Engineer: The target is aconitate hydratase 1 from Pseudomonadota: MLGVRVVIAESYERIHRSNLIGMGVLPLEFPANVNRKTLKLTGDEAIDIAGLQSITPGKMITVTITDKNDQKTTIAMCCRIDTMTEIEYFRHGGILQYVIRQMLK

The starting nanobody, numbered sequentially like the target, is: QVQLVESGGGVVQPGRSLRLSCAASGSISSISSIGWYRQAPGKQRELVASIRVASGSTNYADSVKGRFTISRDNSKNTMYLQMNSLKPEDTAVYYCYASRLIPLSPRTLLIDQYWGQGTQVTVSS

Predicted starting complex, target first:
Amino acid sequence: MLGVRVVIAESYERIHRSNLIGMGVLPLEFPANVNRKTLKLTGDEAIDIAGLQSITPGKMITVTITDKNDQKTTIAMCCRIDTMTEIEYFRHGGILQYVIRQMLK
Amino acid sequence: QVQLVESGGGVVQPGRSLRLSCAASGSISSISSIGWYRQAPGKQRELVASIRVASGSTNYADSVKGRFTISRDNSKNTMYLQMNSLKPEDTAVYYCYASRLIPLSPRTLLIDQYWGQGTQVTVSS
């Protein structure tokens, strides 16, 4: 996988979470009392997301945010993928891509 | 969809220089940051250098400060990493990356990240 799309939210409705994964999107959850505003995100930060190669359901994913002043914030976020099948959807870039690859076997 | 292609890696002696290039194509118009990671055998991937696109500010890992310089040429959609005074511990596969940070709502953030296939840099006598 040469790219990743990640959504980070305070919470997810079940159907919304499933739709994101089905589109190849990794759903992460902010820890309690953390959101875009408490992190003062401006949109130009450098983002490092660790551990994507070994992701499993519910794994805590480390996100490091570096601002323009070289200040780093490291946050553990919960991966909101619930099953290994959903992991495979995500790794293939979505349900459609997963199904197509299974058919080409 | 963003595609990134690295080039410029090779085998060099300690103290020498290399310049890595990263050509970007695809949906690149809203990229918020670009940079380089590296991964040495048996080690975790580490951030080497980055540029915030809007401000132009740069960030470097402590281990490369003063030796490496990241730059870009927007007219060619190309990013560079000038690596001077190379040391054996700089040996790694170097990946360029690009990320997009999009606030979807007050409570929700979208991040797109892309990586190239990597280019090997080996520093040895």

Analyst: All structures and binding effects here come from prediction, not laboratory measurement.

Engineer: Does R107K/I111W reduce binding to the target?

Analyst: No, it increases predicted binding, and this mutant becomes the parent. Both mutations are in CDR3. Trp111 keeps the backbone hydrogen bond to the target's Val6 and its contact with Ile47 and Ile49, trading Ile8 for Val4 and Val6. Lys107 still touches the target's Glu10 but lacks the arginine's salt bridge. The large ring plausibly covers this hydrophobic patch better, though neither mutation is isolated.

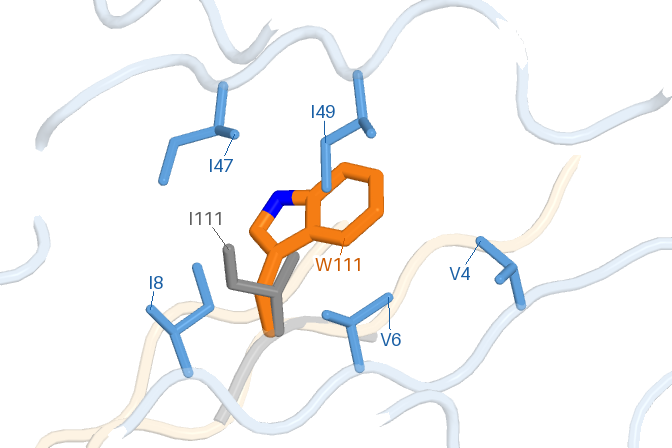
I111W near target Val4, Val6, Ile8, Ile47 and Ile49, with the old side chain gray, the new one orange and target residues blue. Here and below, any dashes link polar atoms that lie close in one sampled model; the discussion ignores those that don't recur across predictions.

Engineer: Is S105Y/L109R a gain-of-affinity change?

Analyst: No, predicted affinity falls sharply, and the mutant has no reliable docking position. In the parent's CDR3, Ser105 hydrogen-bonds to the target's Arg36 through the backbone, while Leu109 rests against Arg36 and pairs backbones with Ile8. Another positive charge there may be unwelcome, or the tyrosine too bulky.

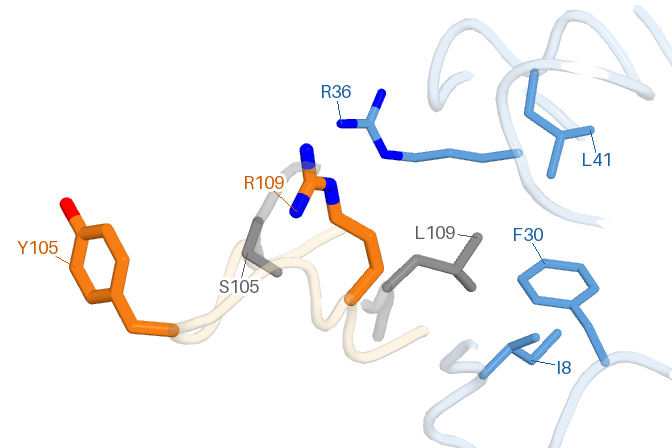
L109R and S105Y beside target Ile8, Phe30, Arg36 and Leu41.

Engineer: Where does K107Y/L109H/D112N stand relative to the parent?

Analyst: Far behind in predicted binding, and again it cannot be placed with confidence. It removes the charges from Lys107 and Asp112, which face the target's oppositely charged Glu10 and Arg5, and makes position 109 more polar. Any of these could matter.

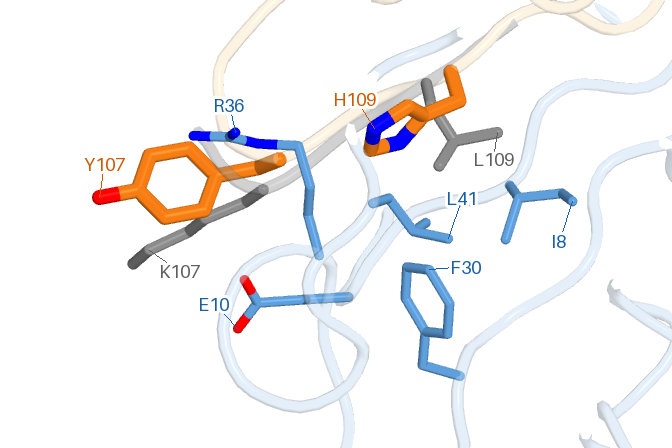
L109H and K107Y with target Ile8, Glu10, Phe30, Arg36 and Leu41.

Engineer: Does S55H/Q113W compromise binding?

Analyst: Yes, severely, in the prediction. His55 in CDR2 only grazes the target's Asp44, as the serine does. Trp113 in CDR3 keeps the backbone bond to the target's Val4 and adds contact with Val4 and Ile47, but the binder's Trp111 loses Val4. The two rings may be competing for one patch.

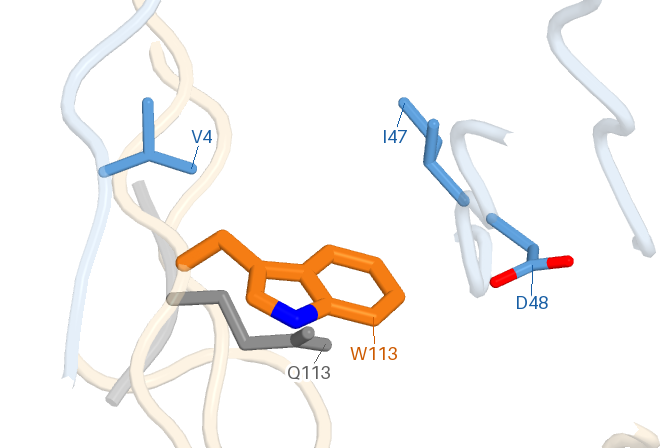
Q113W next to target Val4, Ile47 and Asp48.

Engineer: In which direction does K107R/W111I/Q113R push binding?

Analyst: Steeply downward, as modelled. Arg107 regains the salt bridge to the target's Glu10 and adds a backbone bond, but Ile111 gives up side-chain contact with Val4, Val6 and Ile49 while regaining Ile8. Arg113 keeps the backbone bond to Val4. The binder's framework Trp115 loses its hold on target Leu2, Gly3 and Val4, so that end of the interface seems to loosen.

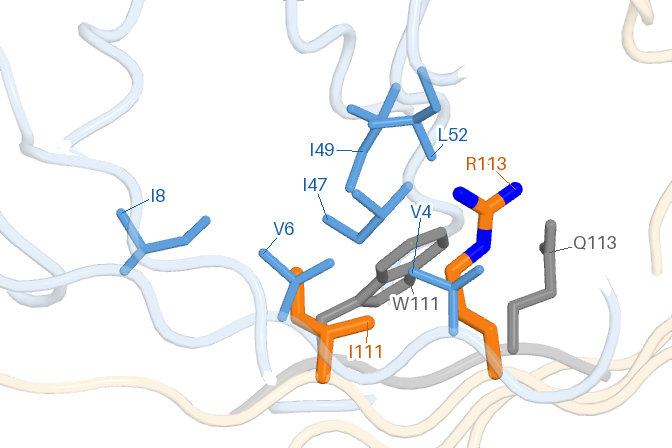
W111I and Q113R among target Val4, Val6, Ile8, Ile47, Ile49 and Leu52.

Engineer: Does R52D/T108F reduce binding?

Analyst: Yes, predicted binding drops heavily, with no dependable arrangement of the complex. The parent's Arg52, in CDR2, hydrogen-bonds to the backbone of target Asp44, Thr66 and Asp67, and an aspartate could be repelled by this acidic area. Phe108 also puts a bulky ring where threonine meets the target's Ala9, so the cause is uncertain.

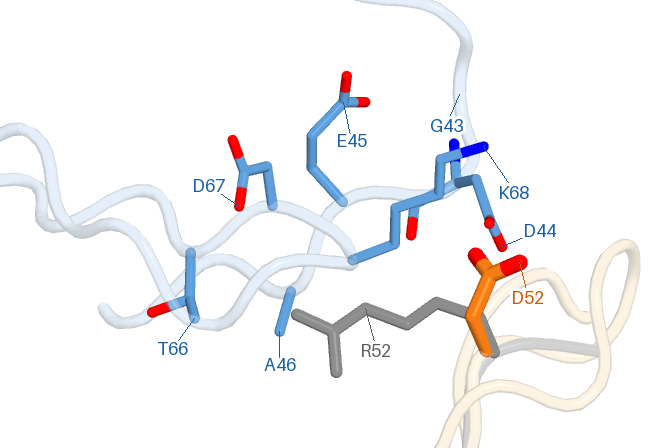
R52D laid onto the parent's pose, near target Asp44, Glu45, Thr66 and Asp67.

Engineer: Does R52N/W111I gain affinity?

Analyst: No, computed affinity is much lower. Asn52 keeps the bond to the target's Asp44 but no longer reaches Thr66 or Asp67. Ile111 again covers Ile8 and Ile47 in place of the tryptophan's wider patch, and the binder's Trp115 loses side-chain contact with Leu2 and Val4. Trp111 may help seat the residues that follow it.

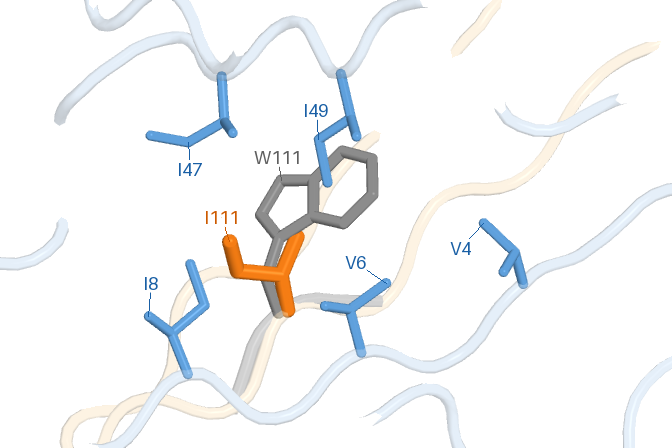
W111I against target Val4, Val6, Ile8, Ile47 and Ile49.

Engineer: How does W111I/Q113R compare with the parent?

Analyst: It is predicted to be far behind. Ile111 makes the same reduced contacts, and Arg113 loses the backbone bond to the target's Val4, only skimming the surface. The binder's Asp112 gains a salt bridge to Arg5, which does not compensate. This pair fares badly with either lysine or arginine at 107.

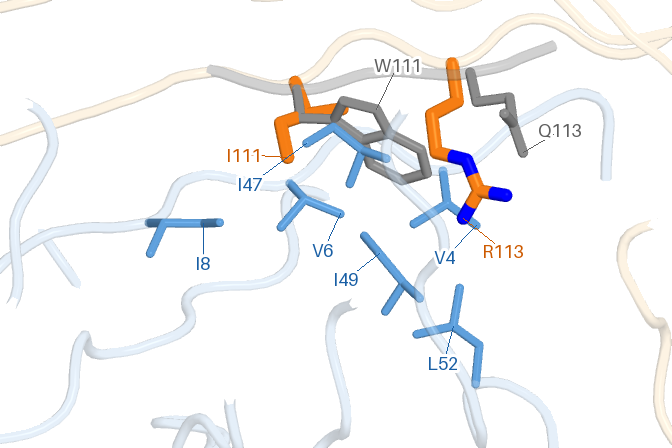
W111I and Q113R with target Val4, Val6, Ile8, Ile47, Ile49 and Leu52.

Engineer: Does P103I/W111I/D112E compromise binding?

Analyst: Yes, predicted binding is weaker, though less drastically. Ile103 in CDR3 extends the proline's contact with target Arg36 to Leu41 and Thr42, and Glu112 stays against Arg5. Ile111 holds Ile47 and Ile49 and regains Ile8, but loses side-chain contact with Val4 and Val6. Once more the binder's Trp115 sheds contacts when Trp111 goes, here with Leu2 and Gly3.

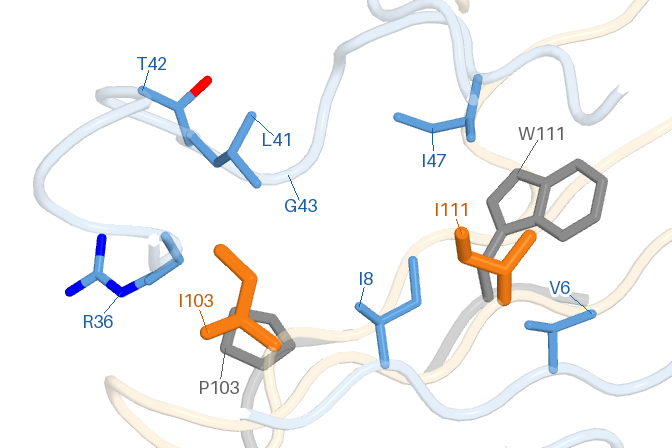
W111I and P103I near target Val6, Ile8, Arg36, Leu41, Thr42 and Ile47.

Engineer: Which way does S55R/T108L push binding?

Analyst: Nowhere much. Predicted binding stays put, and the parent is kept. Arg55 reaches the target's Lys68 and bonds to its backbone, and Leu108 adds Val7 to the threonine's contact with Ala9. The binder's Lys107 loses Glu10. These changes may cancel or simply matter little.

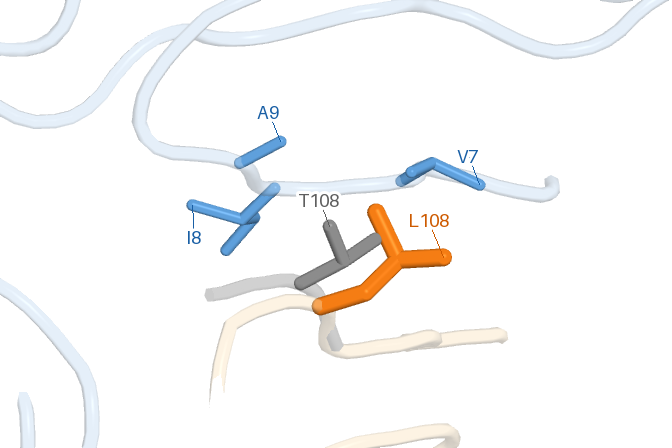
T108L beside target Val7, Ile8 and Ala9.

Engineer: Does Q113F/Y114Q reduce binding?

Analyst: Yes, greatly, according to the prediction. Phe113 retains the backbone bond to the target's Val4 and leans against that residue. Gln114 brushes Leu2 and Gly3, while the tyrosine also brushes Arg5. These small contact changes do not explain so large a loss.

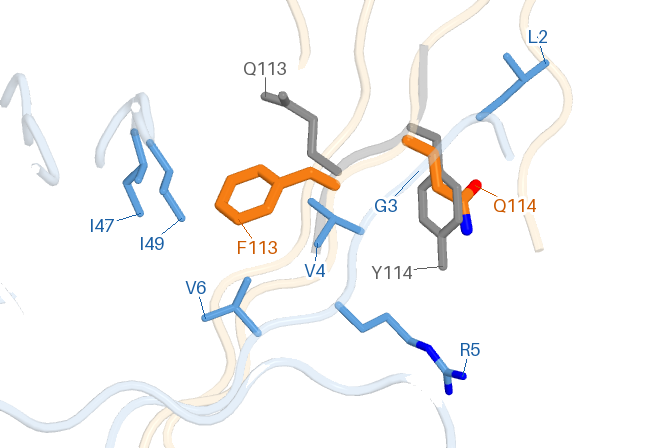
Q113F and Y114Q along target Leu2 to Val6, with Ile47 and Ile49.

Engineer: Is L109D/L110N a gain-of-affinity change?

Analyst: No, modelled affinity is far lower. Asp109 keeps the backbone bond to target Ile8 and forms a salt bridge with Arg36. Asn110 bonds to the backbone of Val6, which the leucine hardly touches. However, the binder's Ser105 loses its bond to Arg36, and Trp111 loses side-chain contact with Val4 and Val6. The new polar bonds probably cannot repay the lost packing and the cost of shedding water.

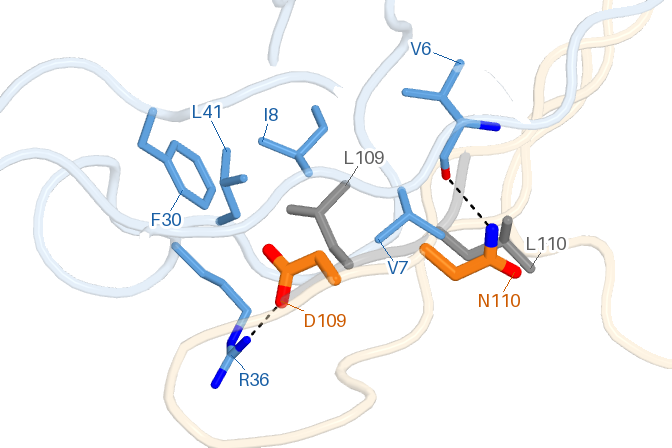
L109D and L110N with target Val6, Val7, Ile8, Phe30, Arg36 and Leu41.

Engineer: Where does S57I/P106A stand?

Analyst: About level in predicted binding, so the parent stays. Ile57 in CDR2 touches the target's Lys68 just as serine does. Ala106 in CDR3 gains a backbone hydrogen bond to Arg36, which proline only grazes. Both positions seem to tolerate these changes without a net benefit.

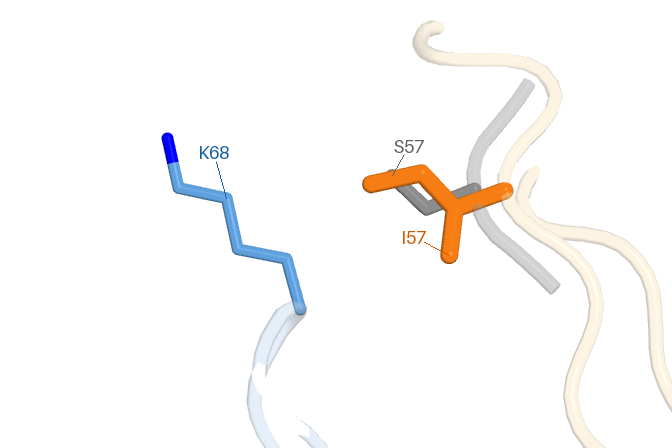
S57I next to target Lys68.

Engineer: Does S57D/T108V/L109F compromise binding?

Analyst: Yes, it is predicted to bind less well. Asp57 largely loses contact with the target's Lys68 despite their opposite charges. Val108 adds Ile15, and Phe109 adds Leu41 while keeping its backbone bond to Ile8. But the binder's Pro103 and Ser105 both lose Arg36, so the larger ring may be crowding the loop.

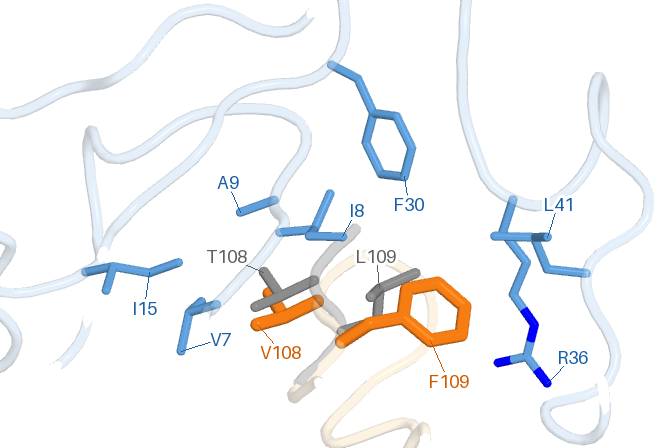
L109F and T108V near target Ile8, Ala9, Ile15, Arg36 and Leu41.

Engineer: In which direction does L101S/P103W/L110F push binding?

Analyst: Upward in the prediction, and this becomes the parent. Where proline meets only the target's Arg36, Trp103 also covers Phe30, Leu41 and Gly43. The smaller Ser101 keeps Ile47 and gives up Gly43, perhaps making room. Phe110 lies against Arg5, and aromatic rings generally suit arginine's flat charged group. The binder's Ser105 loses its bond to Arg36 and Thr108 leaves Ala9, but Pro106 now pairs backbones with Arg36 and Lys107 forms a salt bridge with Glu10. The credit belongs to the combination.

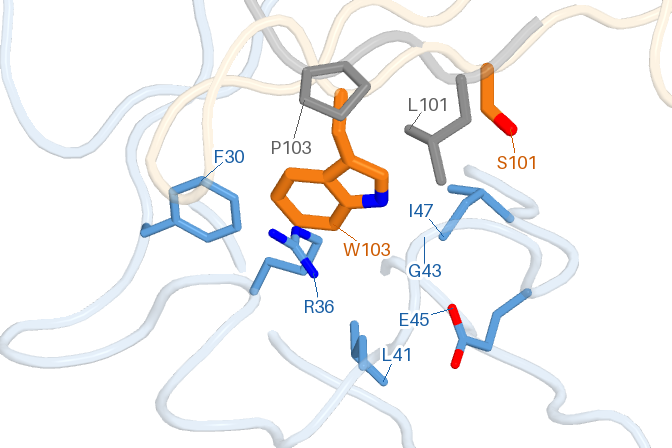
P103W and L101S among target Phe30, Arg36, Leu41, Gly43, Glu45 and Ile47.

Engineer: Does W103Q/Q113L reduce binding?

Analyst: Yes, predicted binding falls a long way, and the binder shifts position. Gln103 hydrogen-bonds to the target's Arg36 but abandons Phe30, Leu41 and Gly43, and the binder's Pro106 loses Arg36 and Lys37. Leu113 adds contact with Val4, Ile47 and Ile49, which are Trp111's partners in the parent. Losing one ring or crowding the other could be responsible.

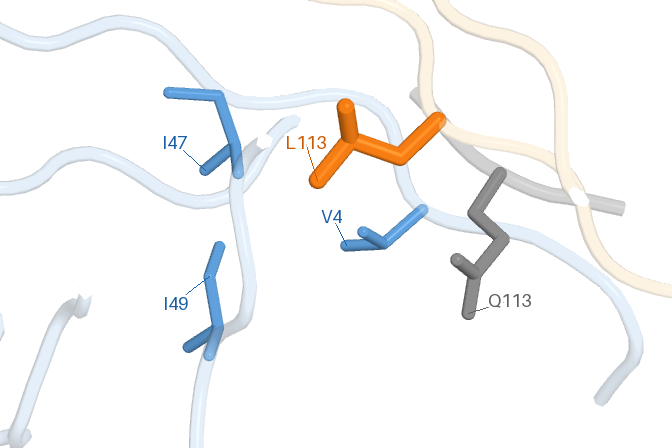
Q113L beside target Val4, Ile47 and Ile49.

Engineer: Does R52F/F110Y gain affinity?

Analyst: No, predicted affinity is essentially unchanged, and the parent stays. Phe52 exchanges the backbone bond to target Asp44 for contact with Asp44, Glu45 and Ala46. Tyr110 meets Arg5 as phenylalanine does. A positive charge at 52 therefore seems dispensable in this parent.

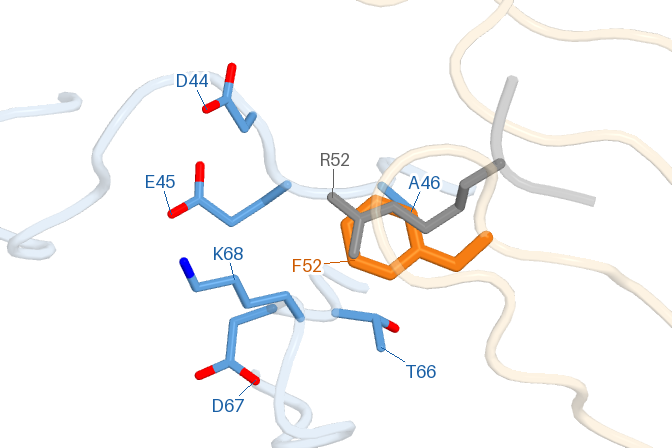
R52F near target Asp44, Glu45, Ala46, Thr66, Asp67 and Lys68.

Engineer: Which design is best overall?

Analyst: The one carrying L101S/P103W/R107K/L110F/I111W, which has a confidently modelled interface and is predicted to bind far better than the start: QVQLVESGGGVVQPGRSLRLSCAASGSISSISSIGWYRQAPGKQRELVASIRVASGSTNYADSVKGRFTISRDNSKNTMYLQMNSLKPEDTAVYYCYASRSIWLSPKTLFWDQYWGQGTQVTVSS

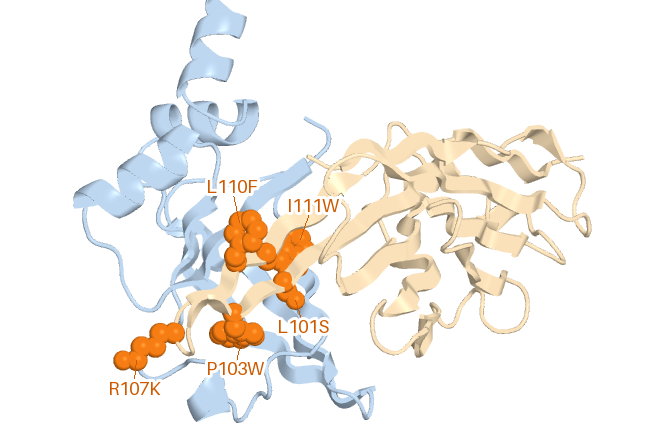
The final complex, with the target pale blue, the binder pale orange and side chains that differ from the start as orange spheres.

Engineer: What does this target want from a binder?

Analyst: The predictions favor an extended CDR3 and adjoining framework, with binder residues 109, 111, 113 and 115 pairing backbones with target Ile8, Val6, Val4 and Leu2. They favor large aromatics on the hydrophobic patches: Trp111 over Val4, Val6, Ile47, Ile49 and Leu52, Trp115 at Leu2 to Val4, and Trp103 over Phe30, Arg36 and Leu41, with a small residue at 101. A positive residue at 107 suits the target's Glu10, and phenylalanine or tyrosine at 110 suits Arg5. CDR2 appears more forgiving, although mutants with aspartate or asparagine at 52 do poorly.

They disfavor shrinking Trp111 or replacing Leu109 or Gln113, since every mutant that does so loses ground, though always alongside other mutations. Extra salt bridges or contacts are not predicted to pay when they disturb the packing around them.